The starting design was a 123-residue nanobody modelled against a mostly helical patch of its target, a bacterial PAP2 family phosphatase.

Target sequence: MLNSPELLQKLRPFSIENLEDIGDILQYALPWAALLALALQGDVRAAQNWTYAGLSTTALTHLLKLIFNFTPLGRRPNGSSYSFPSGHTSSAFMGAAFVHFQFGFPWAIAPYLLAGLTGYSRIWAKEHWVRDVIAGAALGIGMVYLFLATR

Starting nanobody: EVQLVESGGGLVQPGGSLRLSCAASGFLFFINHMSWVRQAPGKGLEWIGRIESLGDTYYNPSLESLVTISRDNSKNTLYLQMNSLRAEDTATYYCARTRGIIYPDPLRAIDYWGQGTTVTVSS

Here is the predicted structure of the unmutated complex.
């Protein structure tokens, strides 16, 4: 006979962990789906710009986490550290912004909504403050703009 | 490899009409914006207009009454219809692929160019 905890776990509806798992997936799915579209685009220069924007977003996100962890900005709602800025959000918005600036805004509507959902999943899970999510989004969009608009 | 091959150029009399075609290959045509650009002999590049992936068109205001841009995504083909042609419309006409970024100078958004087709408007 199944014990009660195992049965109750099987009957659980969507949980906070389920939404967080969706955000965990989207932080990778959005930039990598953008890279797939570039491969079908057949443009090596665009793929190079994706690589530069992705590496710069990741590097700057981690650098800022290290710097601001010495300040109150580094405290997460759940008490953990390395809060500012949100890495899930910067990665997801990097992917969405790349679709936006390479292919045009209509193709980016769904990616931006999914990137927004990624940011929301972090706030709901108590992993980040709204300020961390906004900063992450600005970072991802800004790095894509920097490499696409100036190259 | 990305290829843009223009055709339909040639000699046409003043007042005549001409339709240029551009065959696109090596990329996903339907998700990309496309543009037409021309260059008259001894002059700089002049942006004619763009057609976005979903069909919206934007034109150089000085040429808007003379030209119509269209696309056929099933044939991966871009078109430029020109009417009431004048001698000053003599130029090399280029098909171009255009990124989604909007610049004040629309030529900056172009990432691939065709080889061009020459249109001569002369008696």
């Amino acid at each position: 006979m199944l014990n009660s905890p195992e049965l109750l776990q099987k009957l659980r509806p969507f949980s906070i962990e389920n939404l967080e798992d969706i955000g965990d997936i989207l932080q990778y799915a959005l930039p990598w789906a953008a890279l797939l579209a570039l491969a079908l685009q057949g443009d090596v220069r665009a793929a190079q710009n994706w690589t530069y924007a992705g590496l710069s977003t990741t590097a700057l996100t981690h650098l800022l986490k290290l710097i601001f962890n010495f300040t109150p900005l580094g405290r997460r709602p759940n008490g953990s550290s390395y809060s500012f800025p949100s890495g899930h959000t910067s990665s997801a918005f990097m992917g969405a912004a790349f679709v936006h600036f390479q292919f045009g805004f209509p193709w980016a509507i769904a990616p931006y909504l999914l990137a927004g959902l990624t940011g929301y999943s972090r706030i709901w899970a108590k992993e980040h403050w709204v300020r961390d999510v906004i900063a992450g989004a600005a970072l991802g969009i800004g790095m894509v703009y920097l490499f696409l608009a100036t190259r | 490899e990305v290829q843009l091959v223009e055709s339909g150029g040639g000699l046409v009399q003043p007042g005549g009409s001409l339709r240029l075609s551009c065959a696109a290959s090596g990329f996903l045509f339907f998700i990309n914006h496309m543009s037409w650009v021309r260059q008259a002999p001894g002059k700089g590049l002049e942006w004619i207009g763009r057609i976005e992936s979903l069909g919206d068109t934007y034109y150089n205001p000085s040429l808007e009454s003379l030209v119509t841009i269209s696309r056929d995504n099933s044939k991966n083909t871009l078109y430029l219809q020109m009417n009431s042609l004048r001698a000053e419309d003599t130029a090399t006409y280029y098909c171009a692929r255009t990124r989604g970024i909007i610049y004040p100078d629309p030529l900056r958004a172009i990432d691939y160019w065709g080889q061009g087709t020459t249109v001569t408007v002369s008696s």

Residues are numbered sequentially along each chain, not by an antibody scheme. In the binder's CDR3, G100 and I101 formed backbone-to-backbone hydrogen bonds with the target's F101–Q102 segment, R97 made a salt bridge with target D43, and R99, Y103 and R108 bonded to the target backbone at L148 or A149. CDR1 and CDR2 lay against target Q41, F103, P106 and W107. All structures and effects on binding were computed, not measured, and reflect how a structure prediction model rated the interface. Each candidate was built on and compared with the best design so far, the incumbent.

The first candidate carried L107I, at a CDR3 residue with no stable target contact. Predicted binding was essentially unchanged, and the starting design stayed in place. Isoleucine did not engage the target either, which probably explains the indifference.

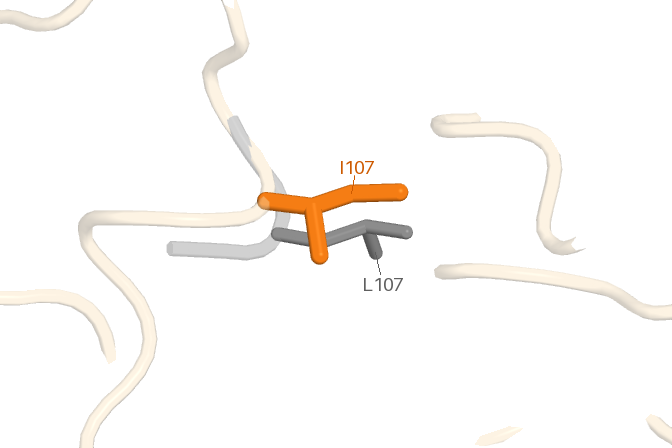
L107I, with the old side chain in gray and the new in orange; target residues, blue in close-ups, are too distant to be drawn here. In every panel, a dashed line is a polar contact in that particular model; only those that persist from model to model count as bonds in the text.

R99K altered a CDR3 arginine that hydrogen-bonded to the backbone of target L148. It gave a predicted gain and became the incumbent. Lysine kept that bond, binder V2 came against target G42, and binder D111 no longer sat close to the like-charged target D43. The slimmer cation may have fitted better, perhaps easing that repulsion as well.

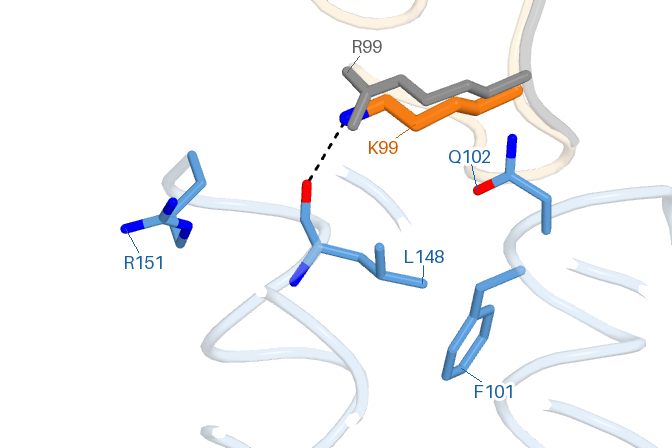
R99K among target F101, Q102, L148 and R151.

In the new incumbent, CDR3 residue Y103 rested on target A149 and bonded to the backbone of L148 and A149. The mutation Y103T made no appreciable predicted difference and was not kept. Threonine had no stable contact, but binder K99 gained a bond to the target R151 backbone, binder I101 reached target Y145, and contacts around target Q41 were reshuffled. These shifts may have offset the missing tyrosine.

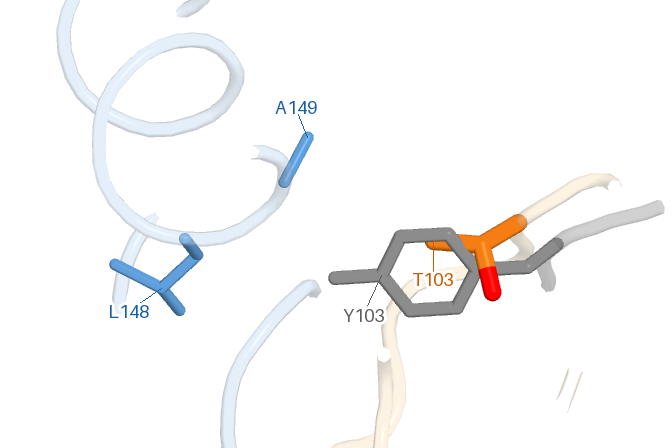
Y103T beside target L148 and A149.

Y103L replaced the same tyrosine, with its bonds to target L148 and A149, by an aliphatic residue. The result was a predicted gain, and the mutation was carried forward with R99K. Leucine gave up the hydrogen bonds but stayed against A149. Binder L28 gained a backbone bond to target Q41, although other contacts near Q41 lapsed. Binder I101 reached target Y145, as it had with threonine, so leucine's advantage more likely lay in its own nonpolar fit against A149.

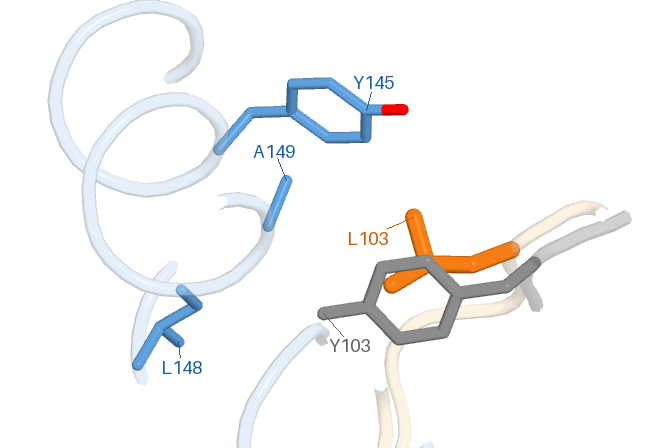
Y103L with target Y145, L148 and A149.

H33F changed a CDR1 histidine that only grazed target F103 and G104. The prediction held level, and the incumbent stood. Phenylalanine settled against G104 and binder I31 gained a backbone hydrogen bond to target W107, but these additions apparently counted for little.

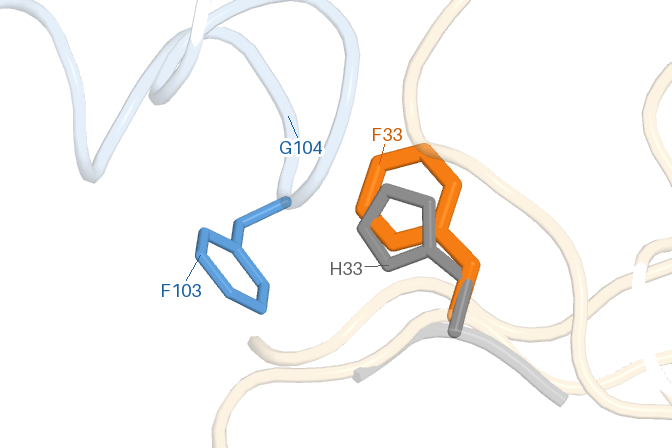
H33F next to target F103 and G104.

R108G removed the side chain of a CDR3 residue that bonded to the backbone of target A149. A large predicted loss followed, and the candidate was discarded. The nanobody adopted a different pose, with G108 only skimming target L8 and R12. The arginine had plausibly helped hold CDR3 at the end of the target's last helix, where exposed carbonyls suit a positively charged donor.

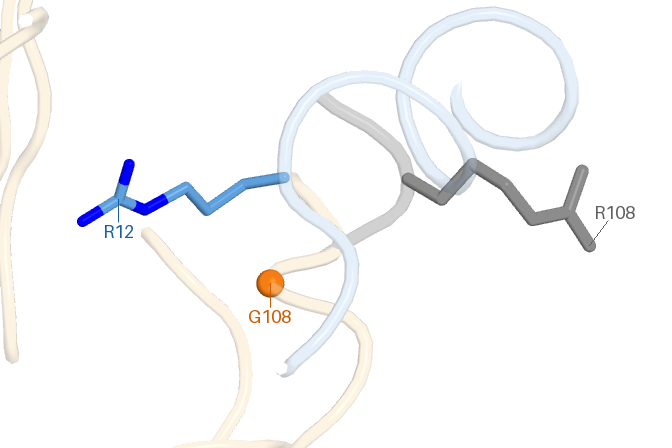
R108G near target R12, with the old binder superposed on the new pose.

Binder R97 formed the salt bridge to target D43, and R97S put a short, neutral residue there. This candidate was rejected with a large predicted loss. It could not be placed reliably on the target, which suggests that the charge pair helped anchor the complex.

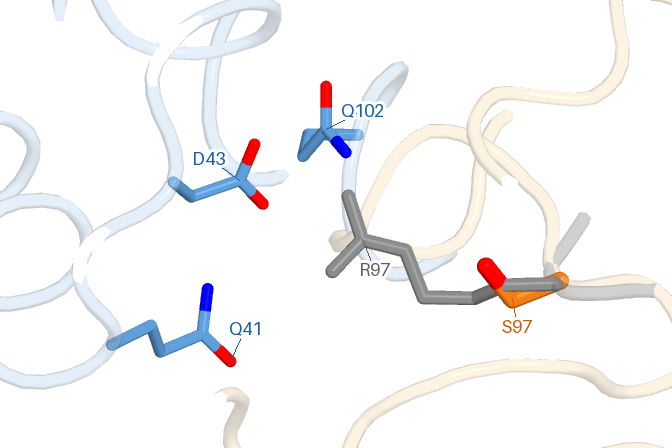
R97S superposed on the earlier design's pose, with target Q41, D43 and Q102.

F27T exchanged a CDR1 ring that by then made only glancing contact with target Q41. The mutation was neutral in the prediction and was not retained. Threonine bonded to the backbone of target L40, and binder L28 and Y112 added contacts, while binder N32 left target F103 and binder D111 again approached target D43. The changes may have cancelled out.

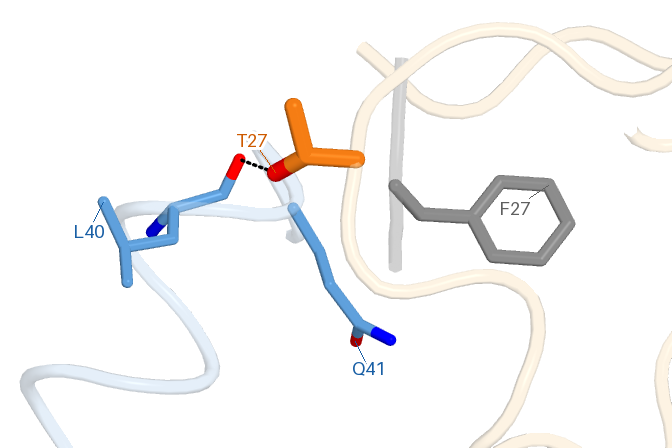
F27T by target L40 and Q41, with the old binder superposed on the new pose.

K99V substituted a short, branched side chain for the binder lysine that bonded to the target L148 backbone. The predicted loss was large, and lysine stayed. Valine lay against target Q102 and R151, but its side chain cannot donate a hydrogen bond, and nonpolar contact seemed a poor replacement.

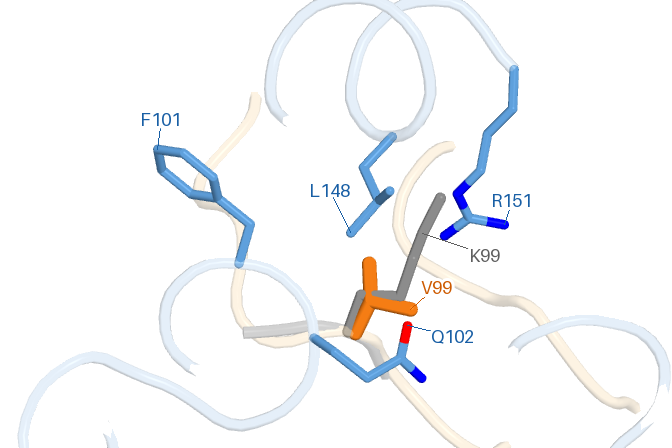
K99V amid target F101, Q102, L148 and R151.

H33V returned to the binder histidine at the fringe of target F103 and G104. Neither a gain nor a loss was predicted, so histidine remained. Valine just brushed F103. Together with H33F, this suggested that the position contributed little.

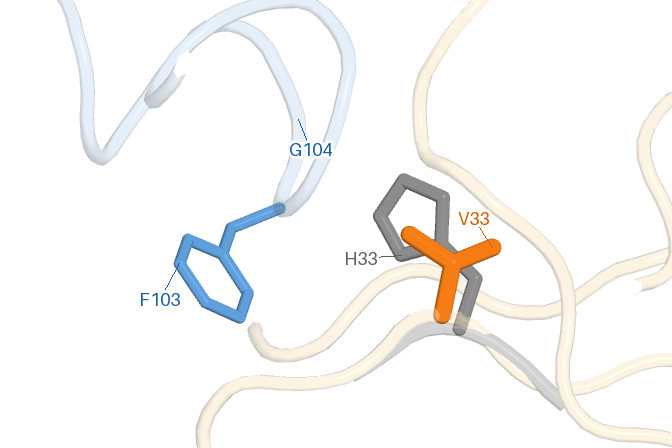
H33V alongside target F103 and G104.

In CDR2, L54F enlarged a residue that leaned on target P106. The candidate roughly matched the incumbent in predicted binding and was set aside. The ring touched target W107 as well as P106, while binder D111 moved near target D43. Leucine may already have supplied most of the useful hydrophobic contact.

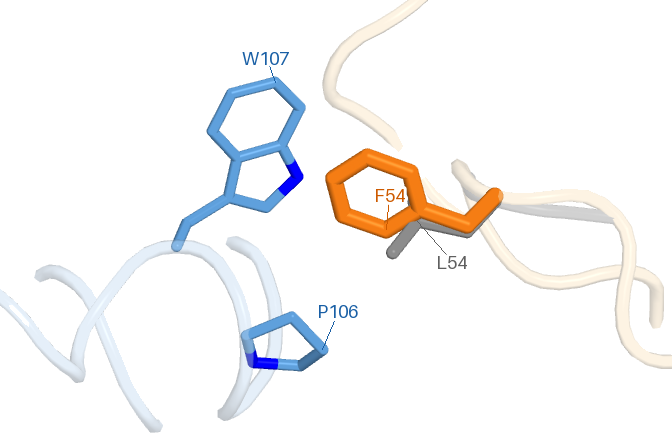
L54F against target P106 and W107.

K99H placed an imidazole where the binder's lysine reached the backbone of target L148. It produced a large predicted loss and was dropped. Histidine touched L148 without bonding to it. Although binder H33 gained a bond to the target F103 backbone, the bonds from binder I101 to target F101 and from binder D111 to target Q102 disappeared. The shorter, stiffer side chain probably disturbed the seating of CDR3.

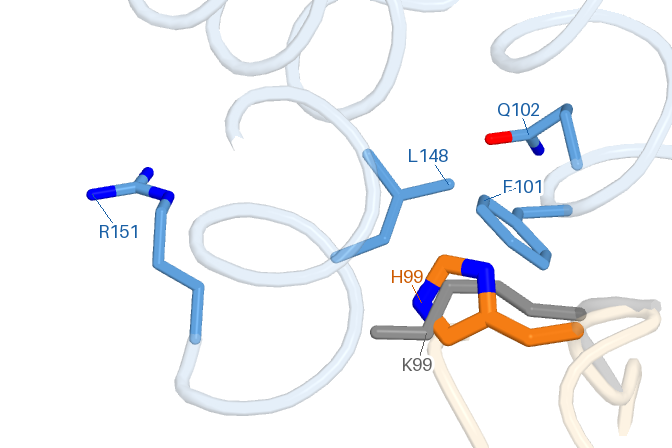
K99H with target F101, Q102, L148 and R151.

N32F made a small polar CDR1 residue, which sat against target F103, large and aromatic. The outcome was a predicted loss, leaving the incumbent in place. Phenylalanine still met F103, and binder I31 gained a backbone bond to target W107, so the contacts did not explain the result.

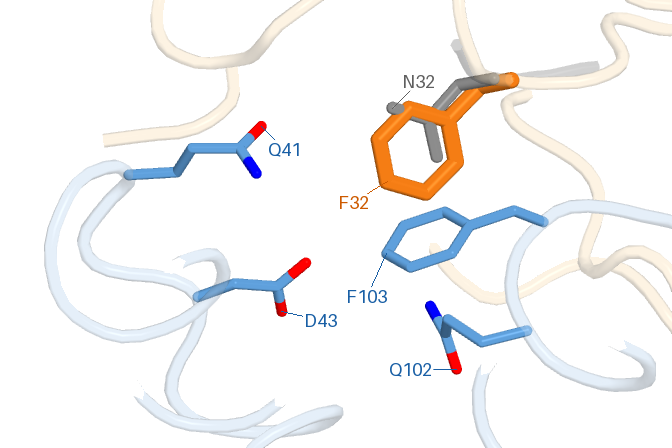
N32F among target Q41, D43, Q102 and F103.

Binder I101 shared a backbone hydrogen bond with target F101 and nestled among F101, Y145, L148 and A149. The mutation I101P brought a large predicted loss and was not adopted. No dependable binding arrangement emerged. Proline lacks an amide hydrogen and restricts the backbone, so it may have disrupted both the pairing and the hydrophobic fit.

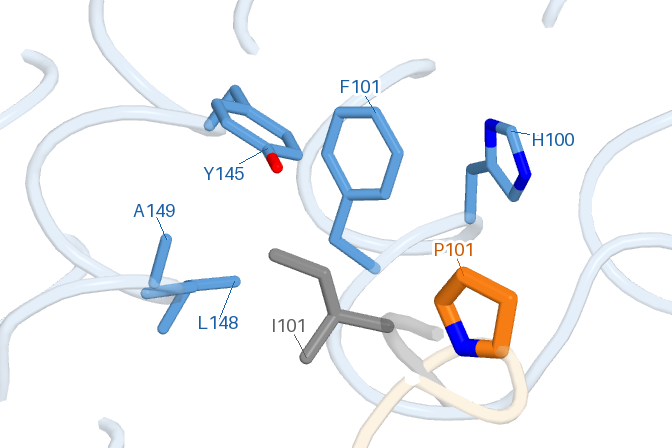
I101P superposed on the earlier design's pose, with target H100, F101, Y145, L148 and A149.

K99W introduced an indole in place of the binder lysine bonded to target L148. This candidate was discarded after a large predicted loss. Its position on the target was uncertain; presumably the bulky ring could not reach the backbone as a slender lysine or arginine had.

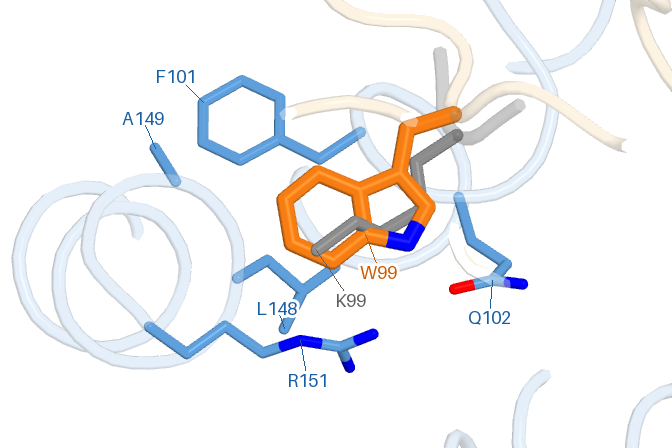
K99W with target F101, Q102, L148, A149 and R151.

N32H gave a polar ring to the binder position adjoining target F103. Predicted binding stayed about the same, and asparagine was kept. Histidine preserved the F103 contact. Its tolerance, set against the loss with phenylalanine, may reflect a preference for polarity or smaller size.

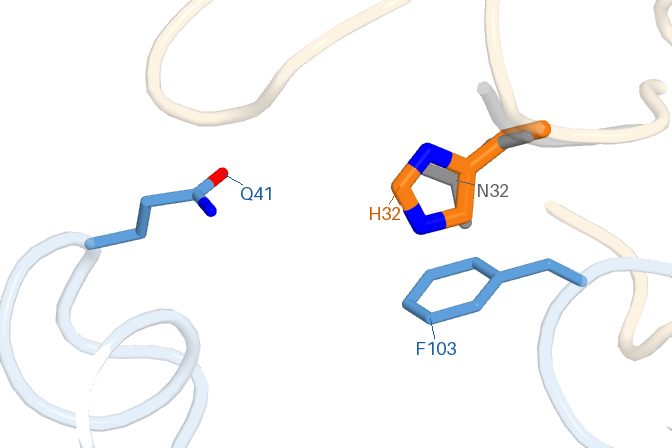
N32H near target Q41 and F103.

G26Q added a side chain to a CDR1 glycine in marginal contact with target Q41. It had no clear predicted effect and was not carried forward. Glutamine also scarcely reached Q41, consistent with a peripheral position, and binder S53 lost its packing against target W107 at no evident cost.

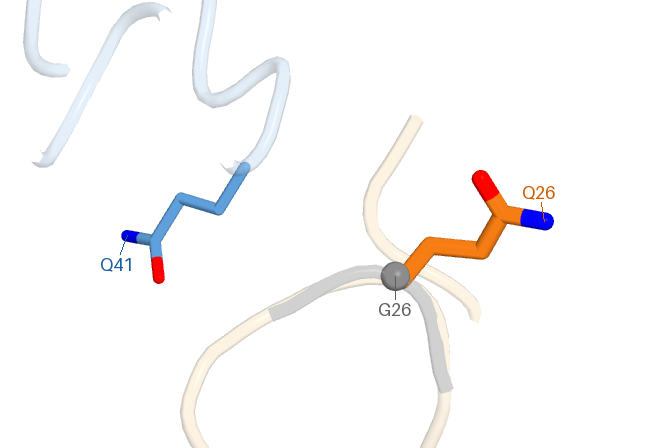
G26Q beside target Q41.

L28Y changed a CDR1 leucine that lay against target Q41 and made a backbone hydrogen bond to it. The prediction was again level, and the incumbent remained. Tyrosine kept both interactions, probably because neither depended much on the identity of the side chain.

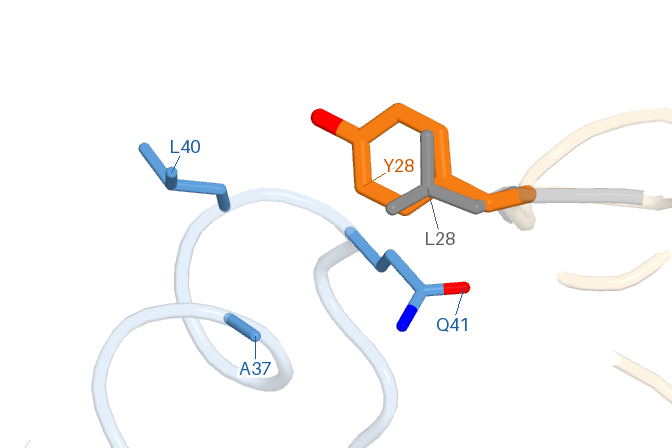
L28Y with target A37, L40 and Q41.

The best design overall combined R99K and Y103L. It showed a large predicted gain over the starting nanobody, and its interface was modelled with confidence.

Final nanobody: EVQLVESGGGLVQPGGSLRLSCAASGFLFFINHMSWVRQAPGKGLEWIGRIESLGDTYYNPSLESLVTISRDNSKNTLYLQMNSLRAEDTATYYCARTKGIILPDPLRAIDYWGQGTTVTVSS

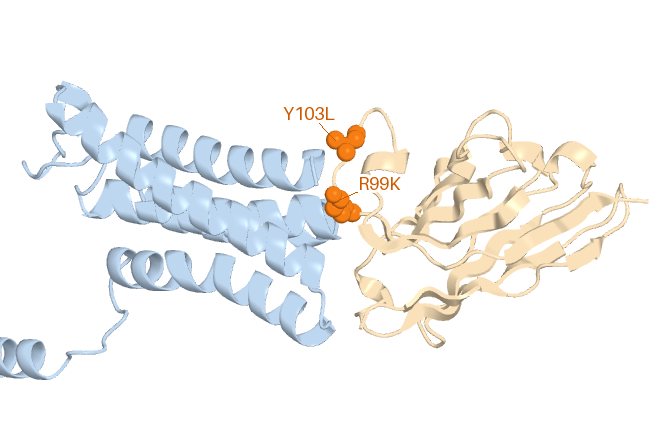
The whole final complex, with the target in pale blue, the binder in pale orange and the side chains from R99K and Y103L as orange spheres.

Against this target, the predictions favored an interface carried by CDR3. They favored arginine at binder position 97, opposite target D43, and at 108, opposite the target A149 backbone. Position 99 called for a long, flexible, positively charged donor to the target L148 backbone, with lysine preferred to arginine. Binder G100 and I101 supplied backbone pairing with target F101 and Q102, with the isoleucine side chain among target F101, Y145, L148 and A149. At binder position 103, nonpolar leucine against target A149 was preferred to tyrosine or threonine.

CDR1 and CDR2 covered target Q41 and the hydrophobic F103, P106 and W107 surface. The mutations tried at binder positions 26, 27, 28, 33 and 54, like that at 107 in CDR3, were tolerated without predicted benefit, even where they added contacts. The predictions argued against stripping the arginine from binder position 97 or 108, and against valine or aromatic rings at 99, proline at 101 and phenylalanine at 32.